The target is a DUF1990 domain-containing protein from Actinospica, possibly a single domain of a longer chain. Its binding site combines loops and a helical stretch near the N-terminus with neighbouring beta strands. The binder is a nanobody, with three variable loops, CDR1 to CDR3.

Target sequence: MAEFSYPEVGATRDGGPLPAGYKHVKYRAQVGRGRDAFEQASSMVLEWRMHAALHLRPRPERPRAEPGSRVQLALGPIRAQCAVVWALDEPRRRGFAYGTLPGHPECGEEAFLIEWDDHDDVWLTITVFSTGAAWYTRAIGPLVPWFQRLYAVCCAAVVRRAANSAGSAGGAGEHCATGARAEHDGA

Starting nanobody: QVQLVESGGGLVQPGGSLRLSCAASGFTTSIRAMGWYRQAPGKQRELVARFYNSGLTSYADSVKGRFTISGDNAKNTVYLQMNSLKPEDTAVYYCNAFVFGSGKSYGANDYWGQGTQVTVSS

Folding the sequences together gives this model.
């Protein structure tokens, strides 16, 4: 039976402090507004579509992330095994976390949470604690947080695009925020 | 079959102390972490402290330095020593156990006790 490659399994749950001795990434971005955006963003996360859009080639055991299920990710020749640690399906909060199994280039846990707040805003929160497990991730260790942050920004962009495609001008106003400046100022 | 039994709650004056206990029984799969959550009337349930089976601990910022969690893995028991209690600590305290491995449904890996009332009042 496969064991997680780290002892602090589930440490990304419930907003608690992350384990010492790891690199930490916490990233939060608005990805939409309203119920439809929440449903689309949650589906992107839970159904592995966010990972697929980032070309991580997910091969999960289940169509949706479920605690205990495994997923293989592929980045070029590298195969990385993870297992889902927790999943959450509440009226205004949905998401999951996965943790690394032996052979993964990193060692740690990553959580993705979609939240729909009282102001009708929909947020993606990414929480990571990790350290290098392979020689090459240890060799570039100081740069890994920069790449993880860039990855998190890309996650938010993919989710935002999907959350807004069904019911709005595709977030064009937000991406063109500077171009909408004149009308905003006149209002 | 699965049970979490809390004890040790009660009424105490500000600045006082209480010690909560939670014993887990009936689990066939290893408990990964045990901990305490609390819920005051009209508020959301919040994490207070967590004890991992590795011996690692974590605390909410609001209780750091005042509360200490400890555990006895052989007895599947966790304890919360609460010192320097304040009126804002008044809540129902719930024991939680996190178990990995079922994979059946969202949230199914968490088990909860019935809760024990802690009241801090002069």

Residues are numbered sequentially along each chain, not by an antibody scheme. All structures and binding changes here are computed, with none measured in the lab. Every swap is in the nanobody, and each candidate is compared with the reference, the best design so far.

## Candidate 1

Determine whether predicted binding rises after F100→Y/S105→P/Y106→E.

Prediction: Yes, it rises, and this becomes the reference.

All three swaps lie in CDR3. Y100 keeps the old phenylalanine's packing against the target's F4, G68 and V85 while adding a hydroxyl group. P105 makes no lasting contact. Position 106 gives up packing on the target's L46 and A87 to D89, plus a hydrogen bond to its R64, and now only grazes its P67. These contacts do not explain the gain.

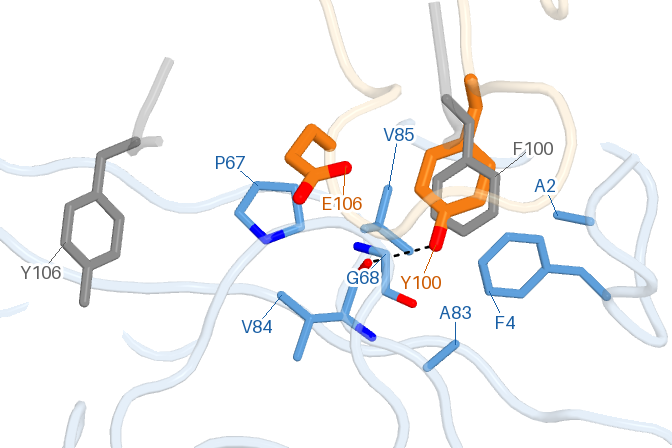
F100→Y and Y106→E near the target's F4, P67, G68 and V85, with old side chains gray, new ones orange and target residues blue. In every panel, a dashed line is a polar contact in that particular model; only those that persist from model to model count as bonds in the text.

## Candidate 2

Does S30→P/F98→L/G103→S favour modelled binding or disfavour it?

Prediction: It strongly disfavours it, and the reference stays.

No reliable complex emerges. In CDR3, F98 had rested against the target's V9, R13 and V85, while G103 only brushed its M1. S30, in CDR1, had no regular partner. Lost packing or altered loop flexibility could be responsible.

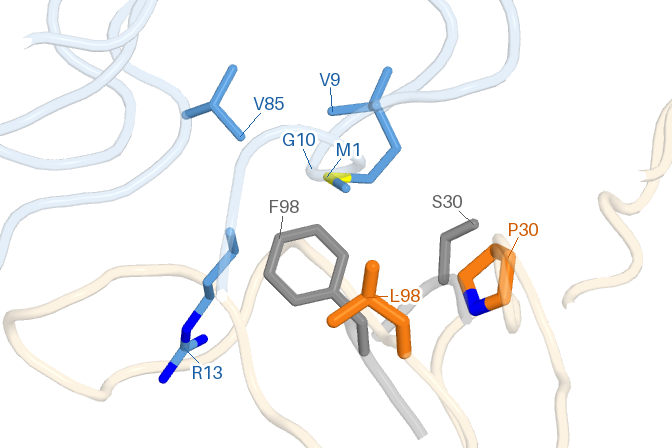
F98→L and S30→P with the target's M1, V9, R13 and V85.

## Candidate 3

What does N53→P/A108→I do to predicted binding?

Prediction: It strengthens binding, and both swaps are carried forward.

In CDR3, A108 hardly reached the target, whereas the larger, branched isoleucine packs against the target's V85 and R13. Arginine's long carbon chain can support such nonpolar contact. Position 53, in CDR2, stays out of contact. The pose also shifts: the binder's S54 gains a hydrogen bond to the target's E8, and its S58 meets the target's P17. Either swap could contribute.

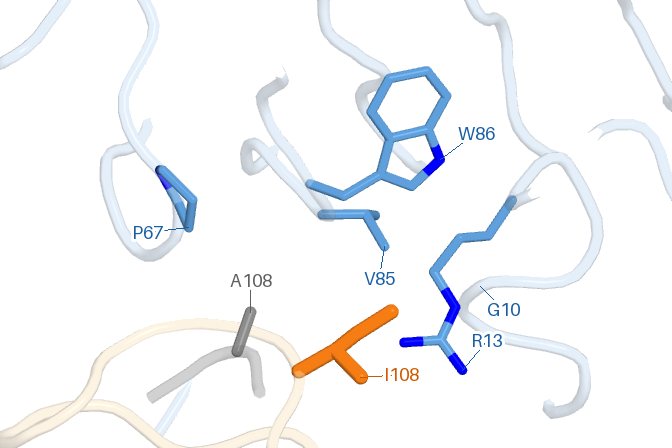
A108→I beside the target's G10, R13, V85 and W86.

## Candidate 4

Does R32→Y/Y52→A/G107→S weaken modelled binding?

Prediction: Yes, severely, so the swaps are dropped.

The nanobody has no dependable placement. R32, in CDR1, had leaned on the target's V9, and Y52, in CDR2, on its E8 and A11. Alanine cannot cover what a tyrosine ring does, a plausible cost. G107 made only glancing contacts, though its flexibility may matter to CDR3.

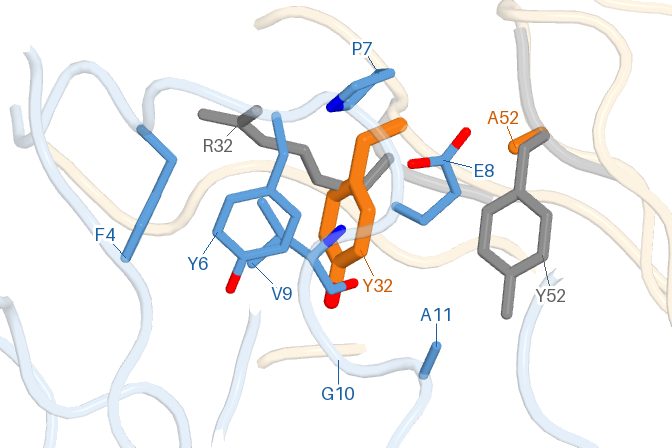
R32→Y and Y52→A, laid onto the earlier pose, near the target's E8, V9 and A11.

## Candidate 5

Determine whether predicted binding rises after Y52→N/S58→W/S102→K/I108→Y.

Prediction: No, it falls sharply, leaving the reference in place.

Again the pose is unresolved. Y52 loses its ring, while bulky rings replace S58 beside the target's P17 and I108 against its R13 and V85. Crowding is possible at both spots. S102 had only skimmed the target's M1.

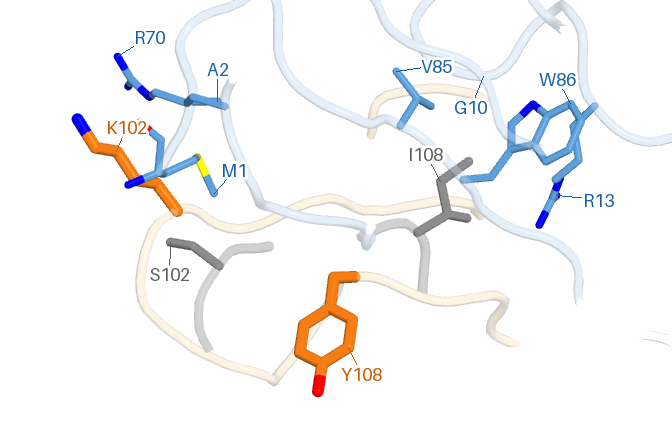
I108→Y and S102→K, laid onto the earlier pose, with the target's M1, R13, V85 and W86.

## Candidate 6

Does Y59→D/Y100→H/G101→A/E106→I favour modelled binding or disfavour it?

Prediction: It disfavours it, and the candidate is set aside.

In the reference, Y100 packs on the target's F4 and V85 and hydrogen-bonds to the backbone of its G68 and V84. The shorter histidine keeps none of this. Isoleucine at 106 forfeits a salt bridge with the target's R62, while positions 59 and 101 remain peripheral. The pose shifts, and its new contacts apparently fail to compensate.

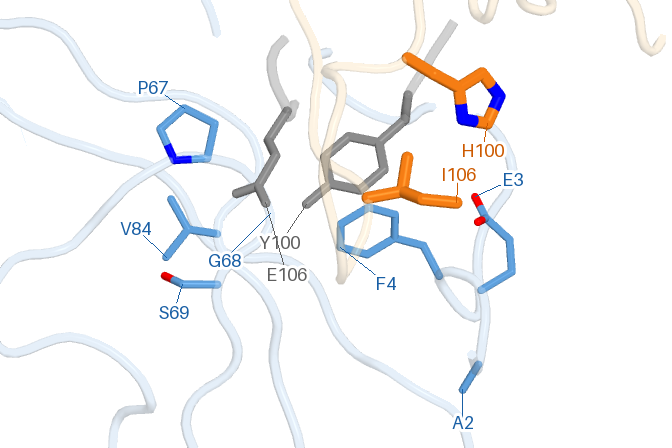
Y100→H and E106→I near the target's E3, F4, G68 and V84.

## Candidate 7

What does Y52→L/S58→Y/G101→A/D110→E do to predicted binding?

Prediction: It weakens binding greatly, so the reference stands.

No trustworthy pose is found. Position 52 again loses its ring, and position 58 again gains one. D110, in CDR3, had formed a salt bridge with the target's R13. Glutamate keeps the charge but is longer, which might spoil the geometry. These effects cannot be separated.

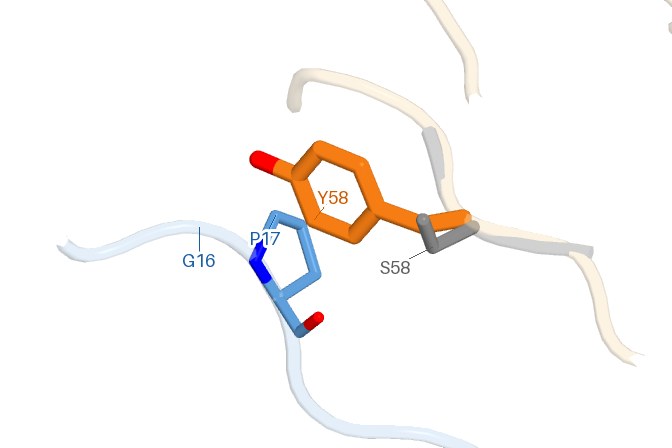
S58→Y, laid onto the earlier pose, beside the target's G16 and P17.

## Candidate 8

Does L56→S/S58→A/G101→N/N109→S weaken modelled binding?

Prediction: No, it strengthens it, giving a new reference.

In CDR2, L56 could only pack against the target's E8. Serine keeps that contact and adds a hydrogen bond, probably a better match for an acidic partner. A58 still fits against the target's P17, and positions 101 and 109 make no sustained contact. Elsewhere, the binder's E106 forms a backbone hydrogen bond with the target's A87, although I108 slips off the target's V85.

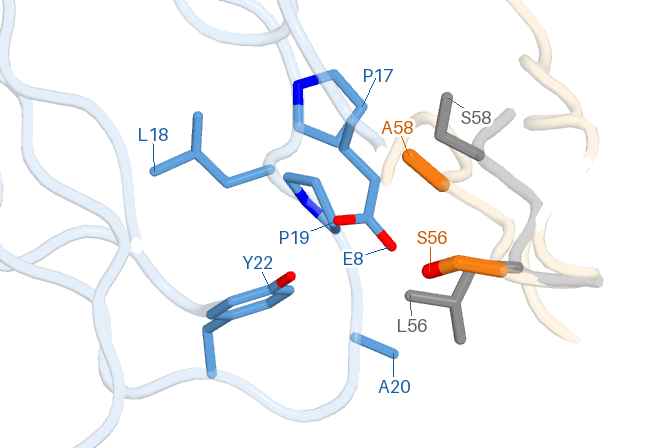
L56→S and S58→A with the target's E8, P17 and P19.

## Candidate 9

Determine whether predicted binding rises after F98→L/K104→S.

Prediction: No, it stays about level, and the reference is kept.

F98 had packed on the target's G10 and R13, which leucine merely brushes. Position 104 skims the target's P67 either way. Meanwhile, the binder's I108 gains packing on the target's G10, V85 and W86, perhaps offsetting the loss. F98→L, also present in candidate 2, thus seems tolerable in this setting.

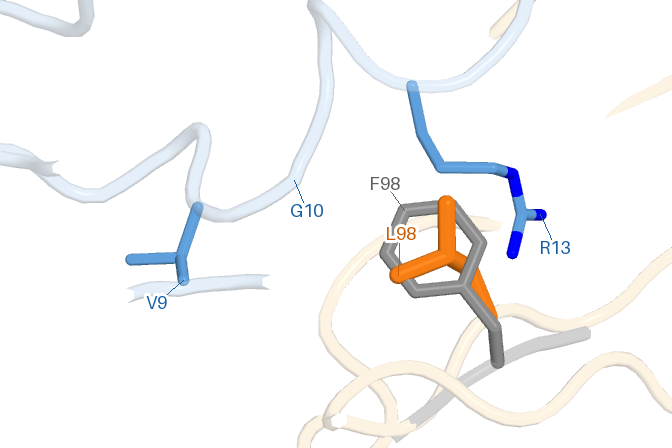
F98→L beside the target's V9, G10 and R13.

## Candidate 10

Does Y100→F/P105→S/I108→A favour modelled binding or disfavour it?

Prediction: It disfavours it heavily, and nothing is carried forward.

Each swap restores a starting residue. F100 still packs on the target's F4 and V85, but without a hydroxyl it loses the hydrogen bonds to the target's G68 and V84 backbone. A108 no longer packs on the target's R13, and position 105 remains marginal. The binder's R50 also loses its salt bridge with the target's D14. The hydroxyl and the isoleucine plausibly both matter, though neither is tested alone.

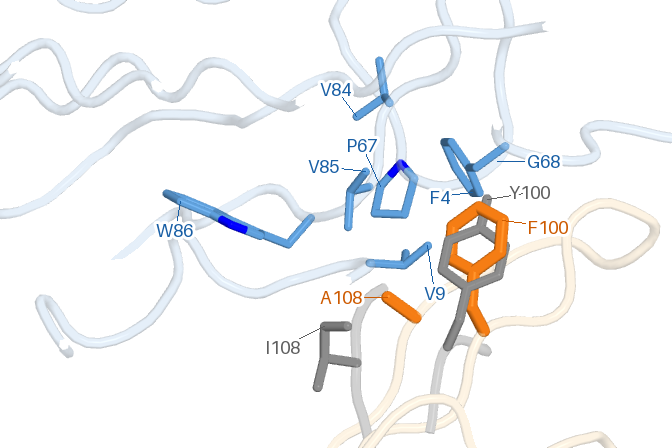
Y100→F and I108→A among the target's F4, G68, V84 and V85.

## Candidate 11

What does T29→F/A33→G/K104→S do to predicted binding?

Prediction: It strengthens binding, and this candidate takes over as the reference.

The CDR1 positions, 29 and 33, have no persistent target contact before or after, and position 104 still just grazes the target's P67. The effect looks indirect. As in candidate 9, which shares K104→S, the binder's I108 gains packing on the target's G10 and V85. The gain comes despite the binder's E106 approaching the target's similarly charged E90.

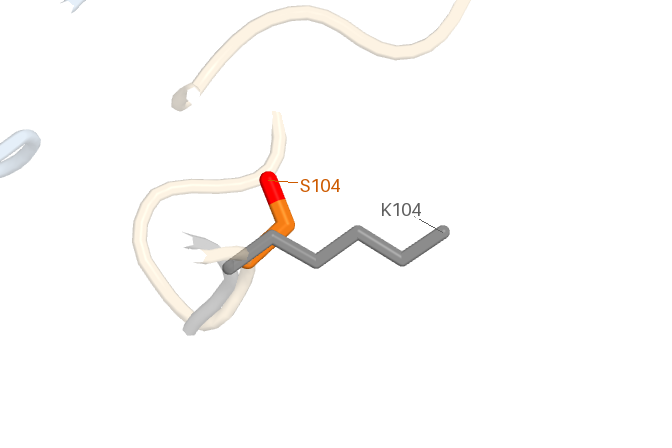
K104→S, with no target residue close enough to be drawn.

## Candidate 12

Does A58→F/Y100→K/D110→M weaken modelled binding?

Prediction: Yes, drastically, and the reference holds.

No credible complex forms. Phenylalanine may crowd the target's P17, lysine puts a charge where Y100 met the target's nonpolar F4, V9 and V85, and methionine cannot form a salt bridge with the target's R13. Any of these could contribute.

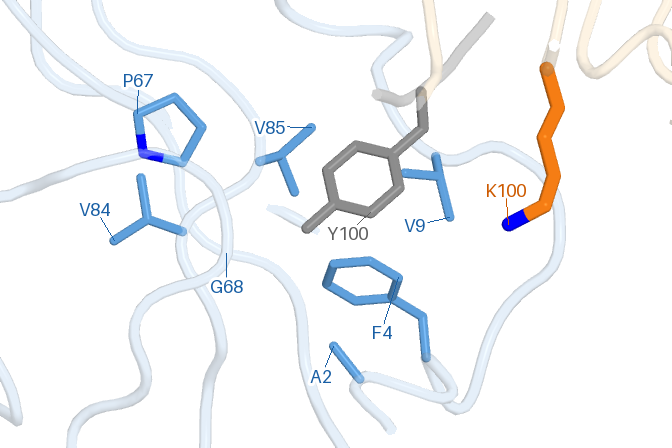
Y100→K, laid onto the earlier pose, near the target's F4, V9, G68 and V85.

## Candidate 13

Determine whether predicted binding rises after Y100→Q/S102→L/E106→M.

Prediction: No, it drops steeply, so the swaps are discarded.

Glutamine loses the tyrosine's packing and its hydrogen bond to the target's G68, and L102 remains marginal. In a shifted pose, M106 packs on the target's A2, F4 and G68, and its backbone bonds to that glycine instead of the target's A87. The binder's T57 loses its backbone bond to the target's A20. Relieving the like-charge pairing at 106 does not rescue this combination.

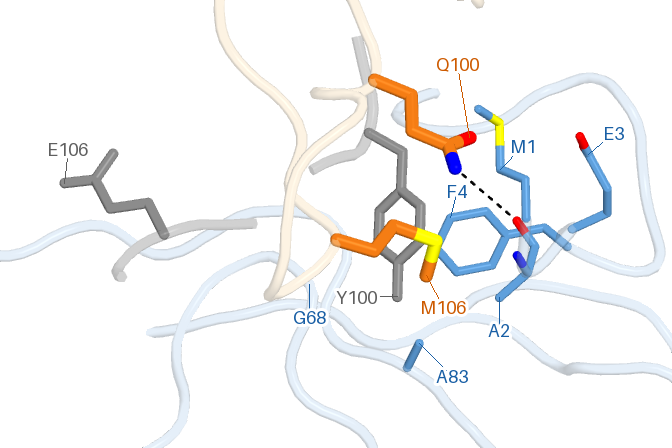
E106→M and Y100→Q, with the old binder laid onto the new pose, near the target's A2, F4 and G68.

## Candidate 14

Does S54→G/Y100→W/I108→F favour modelled binding or disfavour it?

Prediction: It strongly disfavours it, and the reference is unchanged.

Glycine gives up S54's packing on the target's P7 and hydrogen bond to its E8. W100 packs on the target's G68 and V85 but loses the backbone hydrogen bond and the contacts with the target's F4 and V9. F108 keeps the isoleucine's partners and also reaches that V9. Larger rings apparently do not make up for the lost interactions.

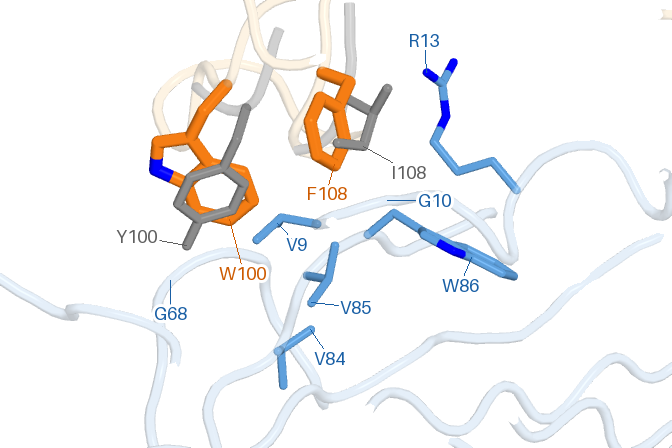
Y100→W and I108→F among the target's V9, R13, G68, V85 and W86.

## Candidate 15

What does Y52→F/G107→Y/D110→L do to predicted binding?

Prediction: It weakens binding severely, and the swaps are not kept.

The pose cannot be established. Y52 had packed on the target's E8, A11 and P19, and phenylalanine is a mild replacement. Likelier causes are the lost salt bridge with the target's R13 and a large ring replacing G107 near the target's P67 and V85.

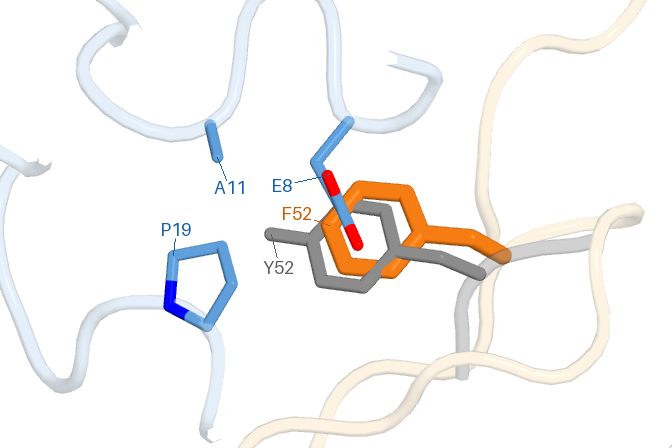
Y52→F, laid onto the earlier pose, beside the target's E8, A11 and P19.

## What the target wants

The best design is candidate 11, which accumulates the swaps of candidates 1, 3, 8 and 11. Its interface is modelled with confidence, and its predicted binding is far better than that of the starting nanobody.

Final nanobody: QVQLVESGGGLVQPGGSLRLSCAASGFTFSIRGMGWYRQAPGKQRELVARFYPSGSTAYADSVKGRFTISGDNAKNTVYLQMNSLKPEDTAVYYCNAFVYNSGSPEGISDYWGQGTQVTVSS

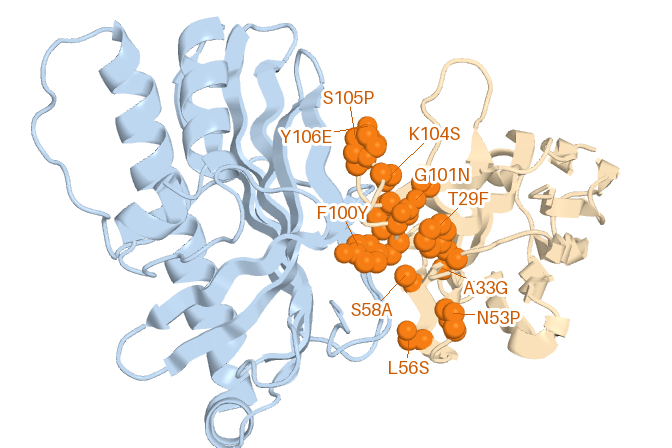
The whole final complex, with the target pale blue, the binder pale orange and side chains that differ from the start as orange spheres.

In CDR3, the predictions favour tyrosine at 100, pairing a ring against the target's F4, V9 and V85 with a hydrogen bond to its G68 backbone. They favour isoleucine at 108 against the target's G10, R13, V85 and W86, and aspartate at 110 opposite that arginine. Position 106 contributes through its backbone, bonded to the target's A87.

In CDR2, they favour R50 opposite the target's D14, tyrosine at 52 over its A11 and P19, serines at 54 and 56 for its E8, and a small residue at 58 beside its P17.

The predictions argue against replacing Y52, Y100 or D110, enlarging G107, or placing rings at 58 or 108. Because swaps always came in groups, these preferences are inferences from recurring patterns.